# Tuning an antibody against a Pseudoalteromonas carrier domain

The surface this antibody Fv covers is a stretch of short helices and loops on a Pseudoalteromonas carrier domain-containing protein, mixing exposed hydrophobic side chains with acidic ones. Every structure and binding effect here is a computed prediction, not a measurement.

Target: MNSAELKSFFSDFLEQRGVEVAEGDIEQYNFVEEGALDSFELLSMILQIESQFGVKVTPSELMDESNAQLGALINTILAK

Starting Fv: VH: QVQLKQSDAELVKPGASVKISCKASGYDIARFPLHWVKQKPEQGLDWIGYILPGFEFIKYNEKFKDKVTLTADKSSSTASMHLNSLTSEDSAVYFCKRAYKGEEYWGQGTTLTVSS VL: DILMTQSHKFMSTSVGDRVSITCKASQDISYSLAWYQQKPGRSPKVLIYSASRRETGVPDRFTGSGSGTDFTLTISNVQSEDLTDYFCQQRFSSPMTFGVGTKLELK

This is the structural model for those sequences.
Amino acid sequence: MNSAELKSFFSDFLEQRGVEVAEGDIEQYNFVEEGALDSFELLSMILQIESQFGVKVTPSELMDESNAQLGALINTILAK
Amino acid sequence: QVQLKQSDAELVKPGASVKISCKASGYDIARFPLHWVKQKPEQGLDWIGYILPGFEFIKYNEKFKDKVTLTADKSSSTASMHLNSLTSEDSAVYFCKRAYKGEEYWGQGTTLTVSS
Amino acid sequence: DILMTQSHKFMSTSVGDRVSITCKASQDISYSLAWYQQKPGRSPKVLIYSASRRETGVPDRFTGSGSGTDFTLTISNVQSEDLTDYFCQQRFSSPMTFGVGTKLELK
Repeated sequence: MNSAELKSFFSDFLEQRGVEVAEGDIEQYNFVEEGALDSFELLSMILQIESQFGVKVTPSELMDESNAQLGALINTILAK
Repeated sequence: QVQLKQSDAELVKPGASVKISCKASGYDIARFPLHWVKQKPEQGLDWIGYILPGFEFIKYNEKFKDKVTLTADKSSSTASMHLNSLTSEDSAVYFCKRAYKGEEYWGQGTTLTVSS
Repeated sequence: DILMTQSHKFMSTSVGDRVSITCKASQDISYSLAWYQQKPGRSPKVLIYSASRRETGVPDRFTGSGSGTDFTLTISNVQSEDLTDYFCQQRFSSPMTFGVGTKLELK
């Protein structure tokens, strides 16, 4: 598991749900701030991170302001 | 059909508090972010924040953090915005909206007039 | 906060014309830009999201373009019902912010 894999995961996850973010912009993207995802999509994100990477992310961690930009969230996941 | 119906216009005195409600029909209010927007004719639109009840999450614009409290009641399918310590600067039309994947449903707006 | 600037508060046009309304962001917002229409006494209506994607039911004469900092809403073959207010919104960073609007009026 590395940064590039996680960036690709988030880019694909968002694209499949109608949110286009260029791969070069993915680290700065903040899905929490604009409210782009619904409750089911956020839960699905948590479950897919665990399924693909073996890492548990809680709802509190996912929505925490310190993880608001995907680059920060990726670093949180990598440190687990 | 998704609809958002807001409470009636309010005329209130400075220093009071008010609750503006937004009743959702046609969907589960807990599922989608519900946004609030303030509109003044000369100053345009201000985004206030959103509530995502199903994830127990609220995001405020820092500008409104001490003015506004957002709540939602799933059993009545109603979201509410509480404004405190009203001044004439709070006089505006307030909208709720549900935004998801480019689809937006707006309430009809609630006019708040704060007058001494 | 990201400032959204619409340089023209008013624009004059005629039915059947083509008009372009511009919006500039104070920083790079990628494609995270929406365009709204608002008629007097009504709630805003989203026309375009993600800079160029038309909302369901929005006529093809409305086209959004741009990325980064410079965005354009183009209305081809202007209709009488199009003579109203238009404003942009960035959705890139909190707080989400709006332009002050451009009023499209009959020449």

Numbering is sequential along each chain. Binder residues are labelled heavy or light, and unlabelled residues are the target's. Each mutant is compared with the parent sequence, the best design so far, and is dropped unless I say otherwise.

## Around CDR-H2

We begin with heavy F55Y and light F92Y. Heavy F55 lies against L42, I46, P59, L62 and M63, while light F92 (CDR-L3) grazes Q28 and N30. With this pair, predicted association seems to deteriorate sharply. No reliable pose emerges. A hydroxyl may suit that greasy patch poorly, though neither mutation is isolated.

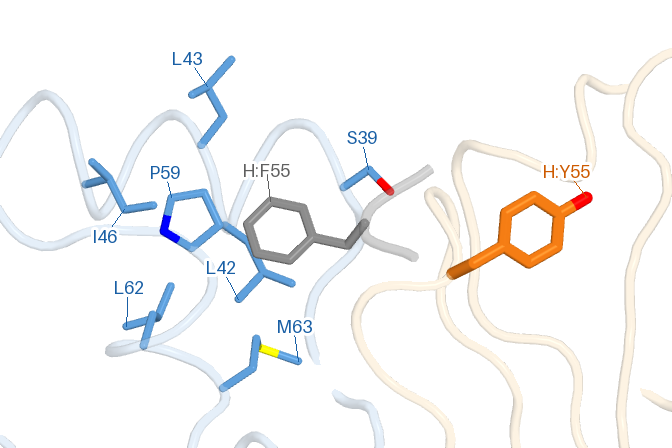
Heavy F55Y overlaid on the earlier pose near L42 and M63, with the old side chain gray, the new orange and the target blue. The close-ups each come from a single predicted structure, whose polar contacts are dashed; the description keeps to bonds found in a majority of the models.

Heavy F57R replaces a ring resting on V32 and M63. For this variant, computed binding strength shrinks drastically. The pose is again uncertain, plausibly because a charge now faces hydrophobic partners.

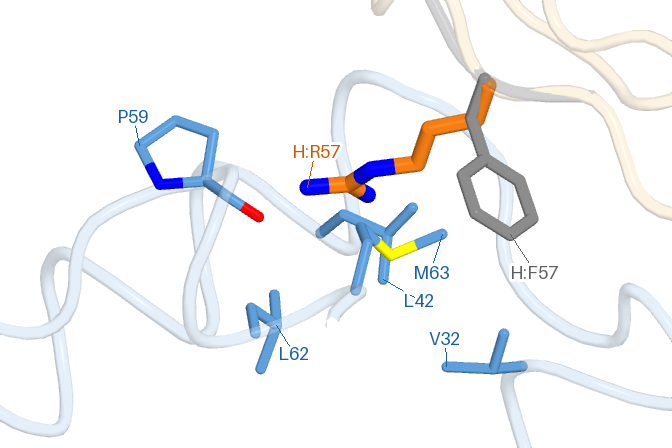
Heavy F57R overlaid on the earlier pose near V32 and M63.

Heavy G54A and light R91G alter residues that only brush S39 and E34, respectively. The change seems to hurt predicted binding. Both contacts stay marginal, and heavy A30 loses its backbone hydrogen bond to S39, but the cause is unclear.

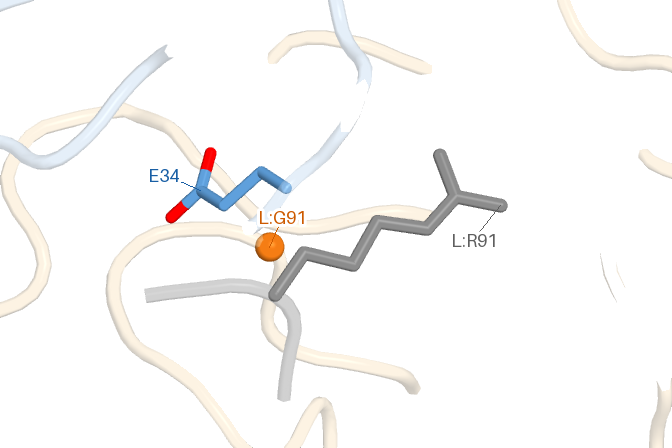
Light R91G beside E34.

## CDR-H1 and the neighbouring loops

Heavy P33F swaps a CDR-H1 proline that hardly reaches G35 and L37. With it, modelled association seems to improve greatly. The ring packs against V32, L42 and M63, probably covering hydrophobic surface that proline left open, and the light chain gains contacts too. This becomes the parent sequence.

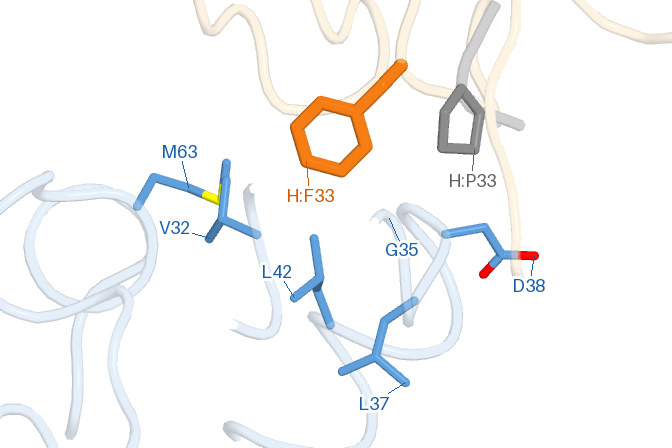
Heavy P33F among V32, L42 and M63.

Next is heavy L52F with light R91S. The CDR-H2 leucine skims S39, L42 and M63, and the arginine now salt-bridges E34. For this variant, predicted binding strength persists. Heavy F52 packs more closely and light S91 hydrogen-bonds to E34, perhaps offsetting the lost salt bridge.

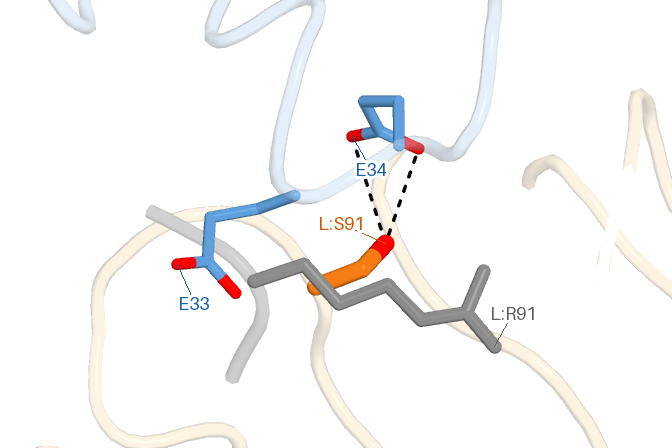
Light R91S beside E33 and E34.

Heavy F55H comes with light R53Y. The ring covers the patch around L42, and the CDR-L2 arginine hydrogen-bonds to the E20 backbone. The change seems to hurt computed binding. Histidine holds only S39, and tyrosine finds no stable partner. I suspect the lost hydrophobic packing.

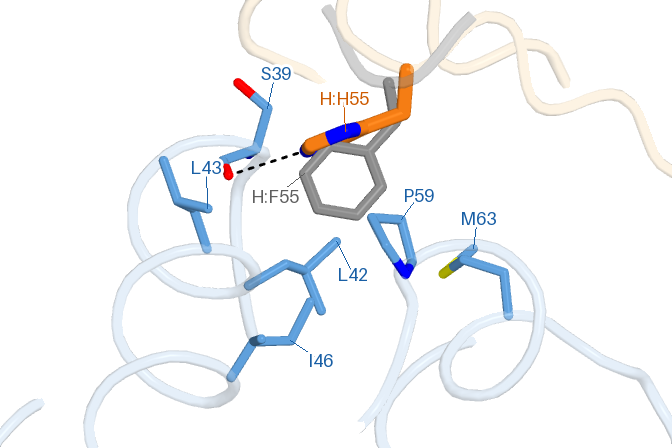
Heavy F55H near S39, L42 and M63.

In light S32L/F92Q, the CDR-L1 serine hydrogen-bonds to E34 and the phenylalanine lies against Q28 and Q69. With these mutations, predicted association seems to hold. Leucine packs on E34, light S50 takes over the hydrogen bond, and glutamine keeps a backbone bond to N30. That ring looks dispensable.

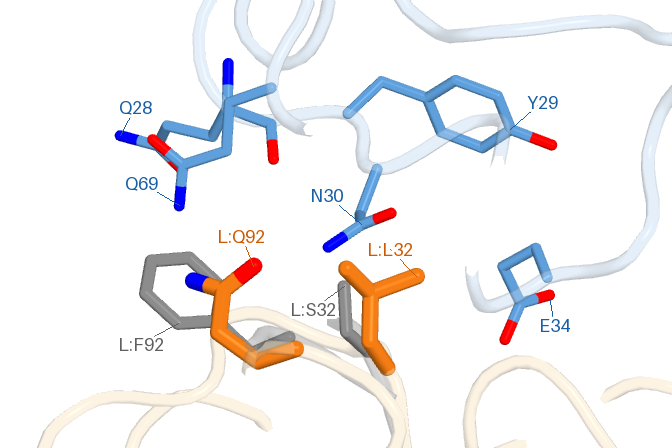
Light S32L/F92Q near Q28, N30, E34 and Q69.

Heavy F33K and light F92Y replace the ring on V32, L42 and M63 and the ring on Q28 and Q69. For this variant, modelled binding strength shrinks severely. Lysine hydrogen-bonds to the V32 backbone, and tyrosine merely grazes E33. A charge in hydrophobic surroundings is the likelier problem.

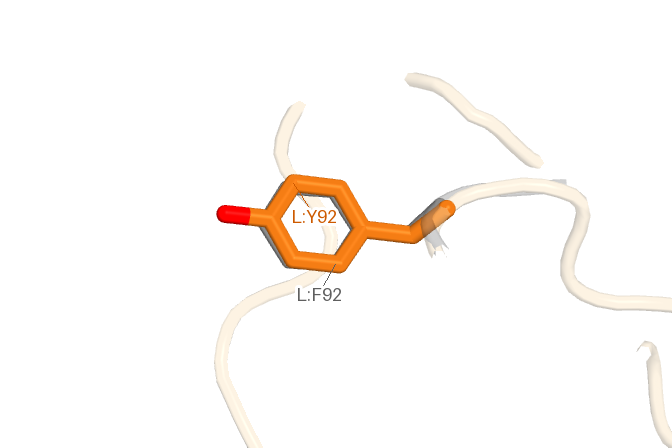
Light F92Y, with the old binder laid onto the new pose and no target residue close enough to draw.

## The light-chain rim and CDR-H3

Light Y31R/F92Y changes a CDR-L1 tyrosine touching D25 and, again, the ring on Q28 and Q69. The change seems to help predicted binding. Contacts stay the same, so they don't explain the gain, though arginine may complement the acidic surface. Both mutations join the parent sequence.

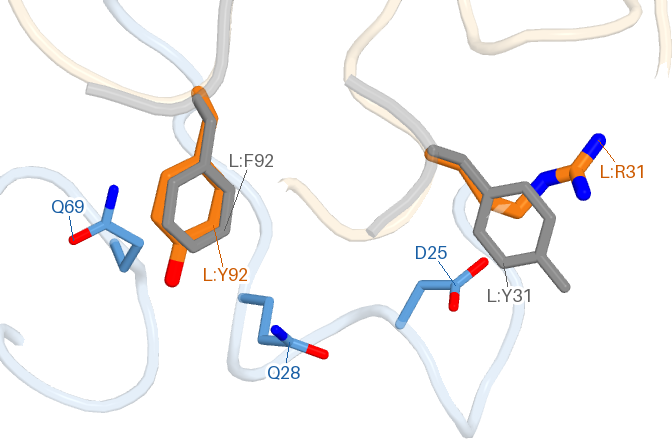
Light Y31R/F92Y near D25, Q28 and Q69.

Light R91K/Y92S alters residues packed against E34 and against Q28 and Q69, respectively. With this pair, computed association seems to hold. Lysine touches E33 and E34, while serine preserves the backbone bonds to N30 and Q69 and adds another bond to Q69, possibly compensating for the ring.

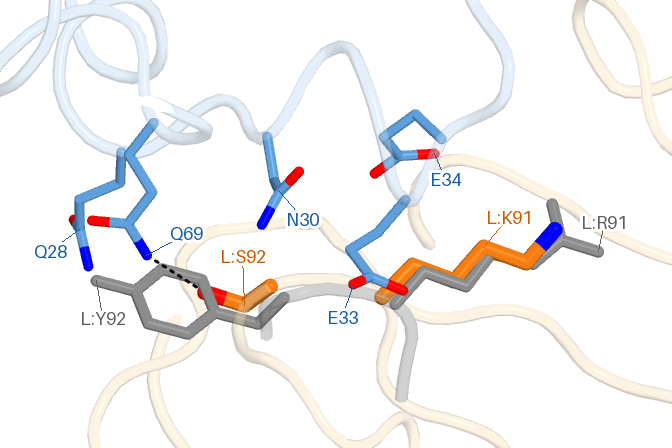
Light R91K/Y92S near N30, E33, E34 and Q69.

Heavy Y100F comes with light S30K. The CDR-H3 tyrosine packs on L37, D38 and E41 and hydrogen-bonds to E41; the CDR-L1 serine touches Q28. For this variant, predicted binding strength shrinks markedly. Phenylalanine loses E41, while lysine still touches Q28. The missing hydroxyl is a natural suspect, but lysine may contribute.

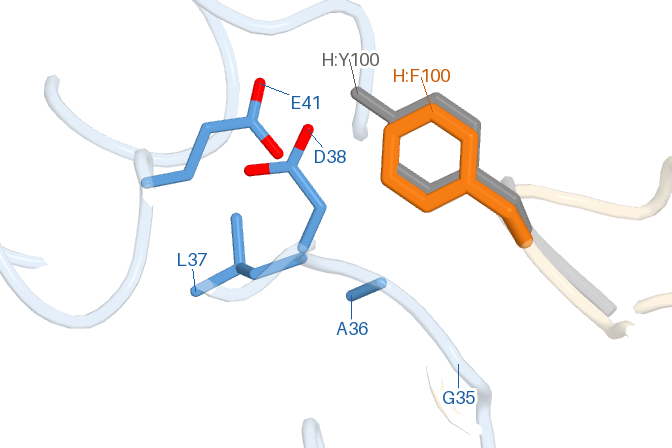
Heavy Y100F near L37, D38 and E41.

## Across the hydrophobic patch and its edges

Heavy F55N and light R91G remove the ring on L42, L43, I46, P59 and M63 and the arginine on E34. The change seems to hurt modelled binding badly. Asparagine makes no lasting contact, and glycine only slight ones. Every more polar replacement at heavy 55 has fared poorly, though always alongside another mutation.

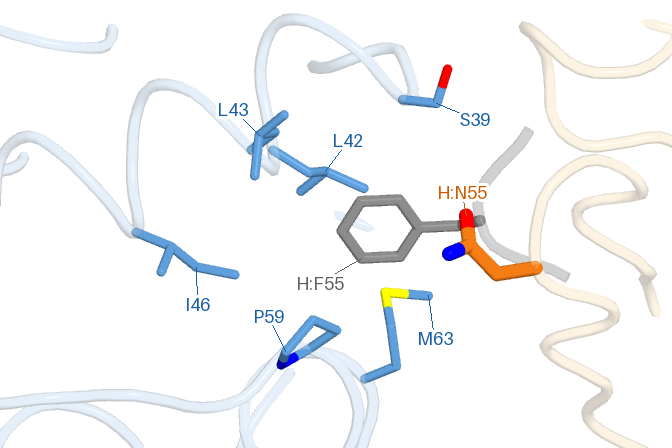
Heavy F55N near L42, I46 and M63.

Light R53M replaces the arginine bonded to the E20 backbone. With it, predicted association seems to hold. Methionine has no consistent contact, suggesting that bond contributes little.

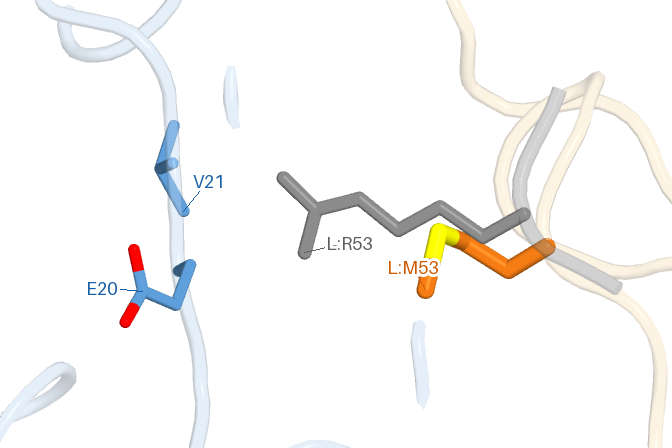
Light R53M near E20 and V21.

Light S30Q lengthens the serine touching Q28. For this variant, computed binding strength shrinks. Glutamine keeps Q28 and bonds to the D25 backbone, but light Y92 loses Q69 and light M96 loses E33. A longer side chain here may displace CDR-L3.

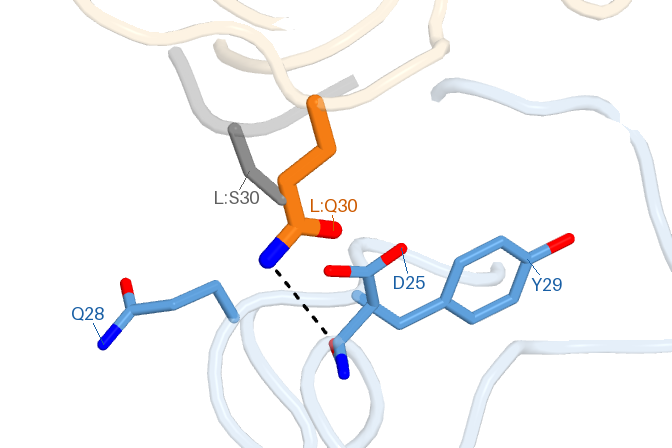
Light S30Q near D25 and Q28.

Heavy F33Q and light R53N replace the ring on V32, L42 and M63 and the arginine bonded to E20. The change seems to do essentially nothing to predicted binding. Asparagine makes no steady contact. Glutamine bonds to the V32 backbone, as lysine did, so heavy 33 apparently accepts a neutral polar group better than a charge.

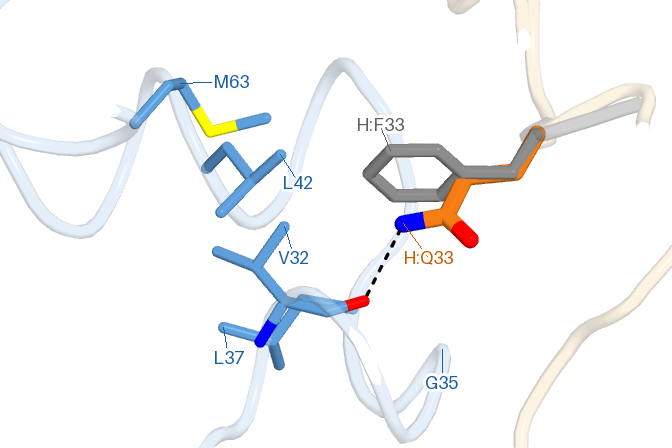
Heavy F33Q near V32, L42 and M63.

Heavy G54F and light R53L change the glycine brushing S39 and that same arginine. With this pair, modelled association seems to improve. The ring packs on S39, F40 and L43, while leucine has no regular partner. Since light R53M was neutral, I infer that the ring helps, covering surface that alanine could not reach. Both mutations enter the parent sequence.

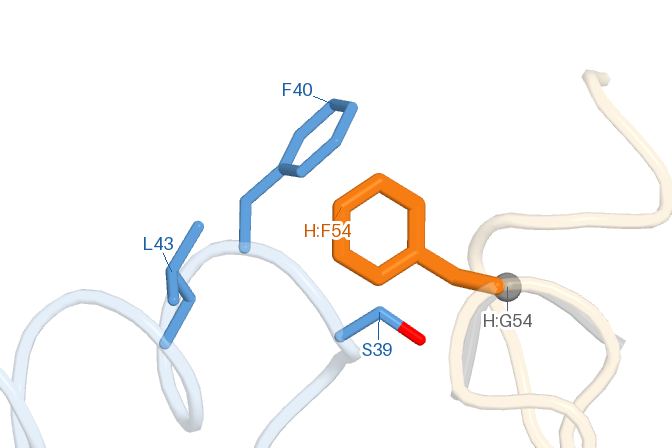
Heavy G54F against S39, F40 and L43.

Heavy K101M comes with light Y92R. The CDR-H3 lysine salt-bridges E41, bonds to the G35 and A36 backbones and packs on R17, V19 and A36; the tyrosine lies on Q28 and Q69. For this variant, predicted binding strength shrinks steeply. Methionine retains only the G35 bond and A36 packing, while arginine gains a D25 salt bridge but loses Q69. Light 92 has tolerated other residues, so losing lysine probably matters more.

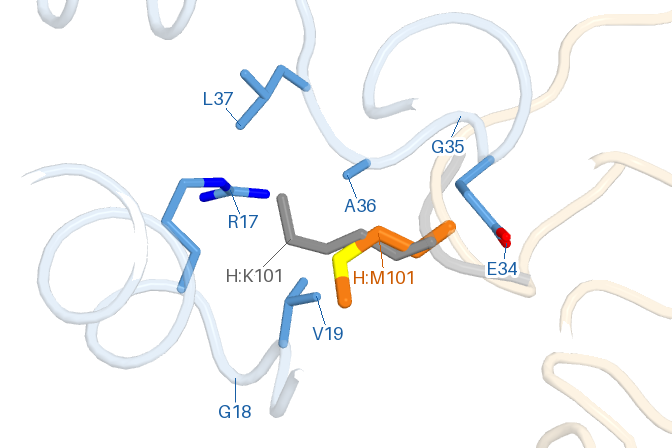
Heavy K101M near R17, V19, G35 and A36.

## What the target wants

The best design carries heavy P33F/G54F and light Y31R/R53L/F92Y. It has a confidently modelled interface and is predicted to bind far better than the start.

Its sequence: VH: QVQLKQSDAELVKPGASVKISCKASGYDIARFFLHWVKQKPEQGLDWIGYILPFFEFIKYNEKFKDKVTLTADKSSSTASMHLNSLTSEDSAVYFCKRAYKGEEYWGQGTTLTVSS VL: DILMTQSHKFMSTSVGDRVSITCKASQDISRSLAWYQQKPGRSPKVLIYSASLRETGVPDRFTGSGSGTDFTLTISNVQSEDLTDYFCQQRYSSPMTFGVGTKLELK

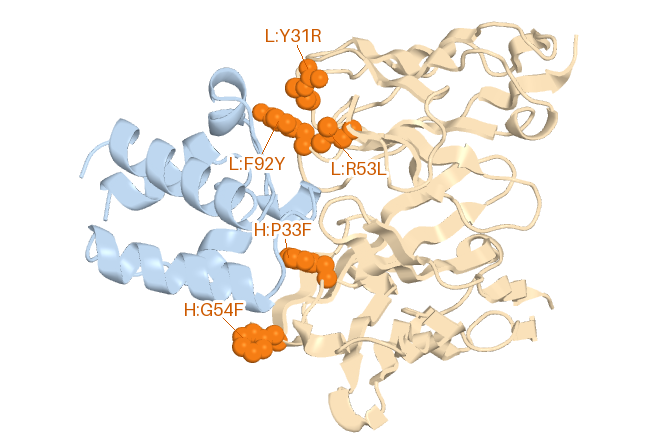
The final complex, target pale blue and binder pale orange, with mutated side chains as orange spheres.

The predictions favor phenylalanines at heavy 33, 54, 55 and 57, covering V32, F40, L42, L43, P59 and M63, although glutamine also appears acceptable at heavy 33. They favor keeping heavy Y100's hydroxyl and heavy K101's charge, both directed at E41. Heavy R31 and K59 add salt bridges to D38 and to E33 and E65, but neither was varied.

The light chain looks more forgiving, especially at 53 and 92, though the predictions prefer a small residue at light 30. They argue against charges at heavy 33 or 57, polar groups at heavy 55 and probably glycine at light 91. Much of this evidence comes from paired mutations, so individual assignments remain inferences.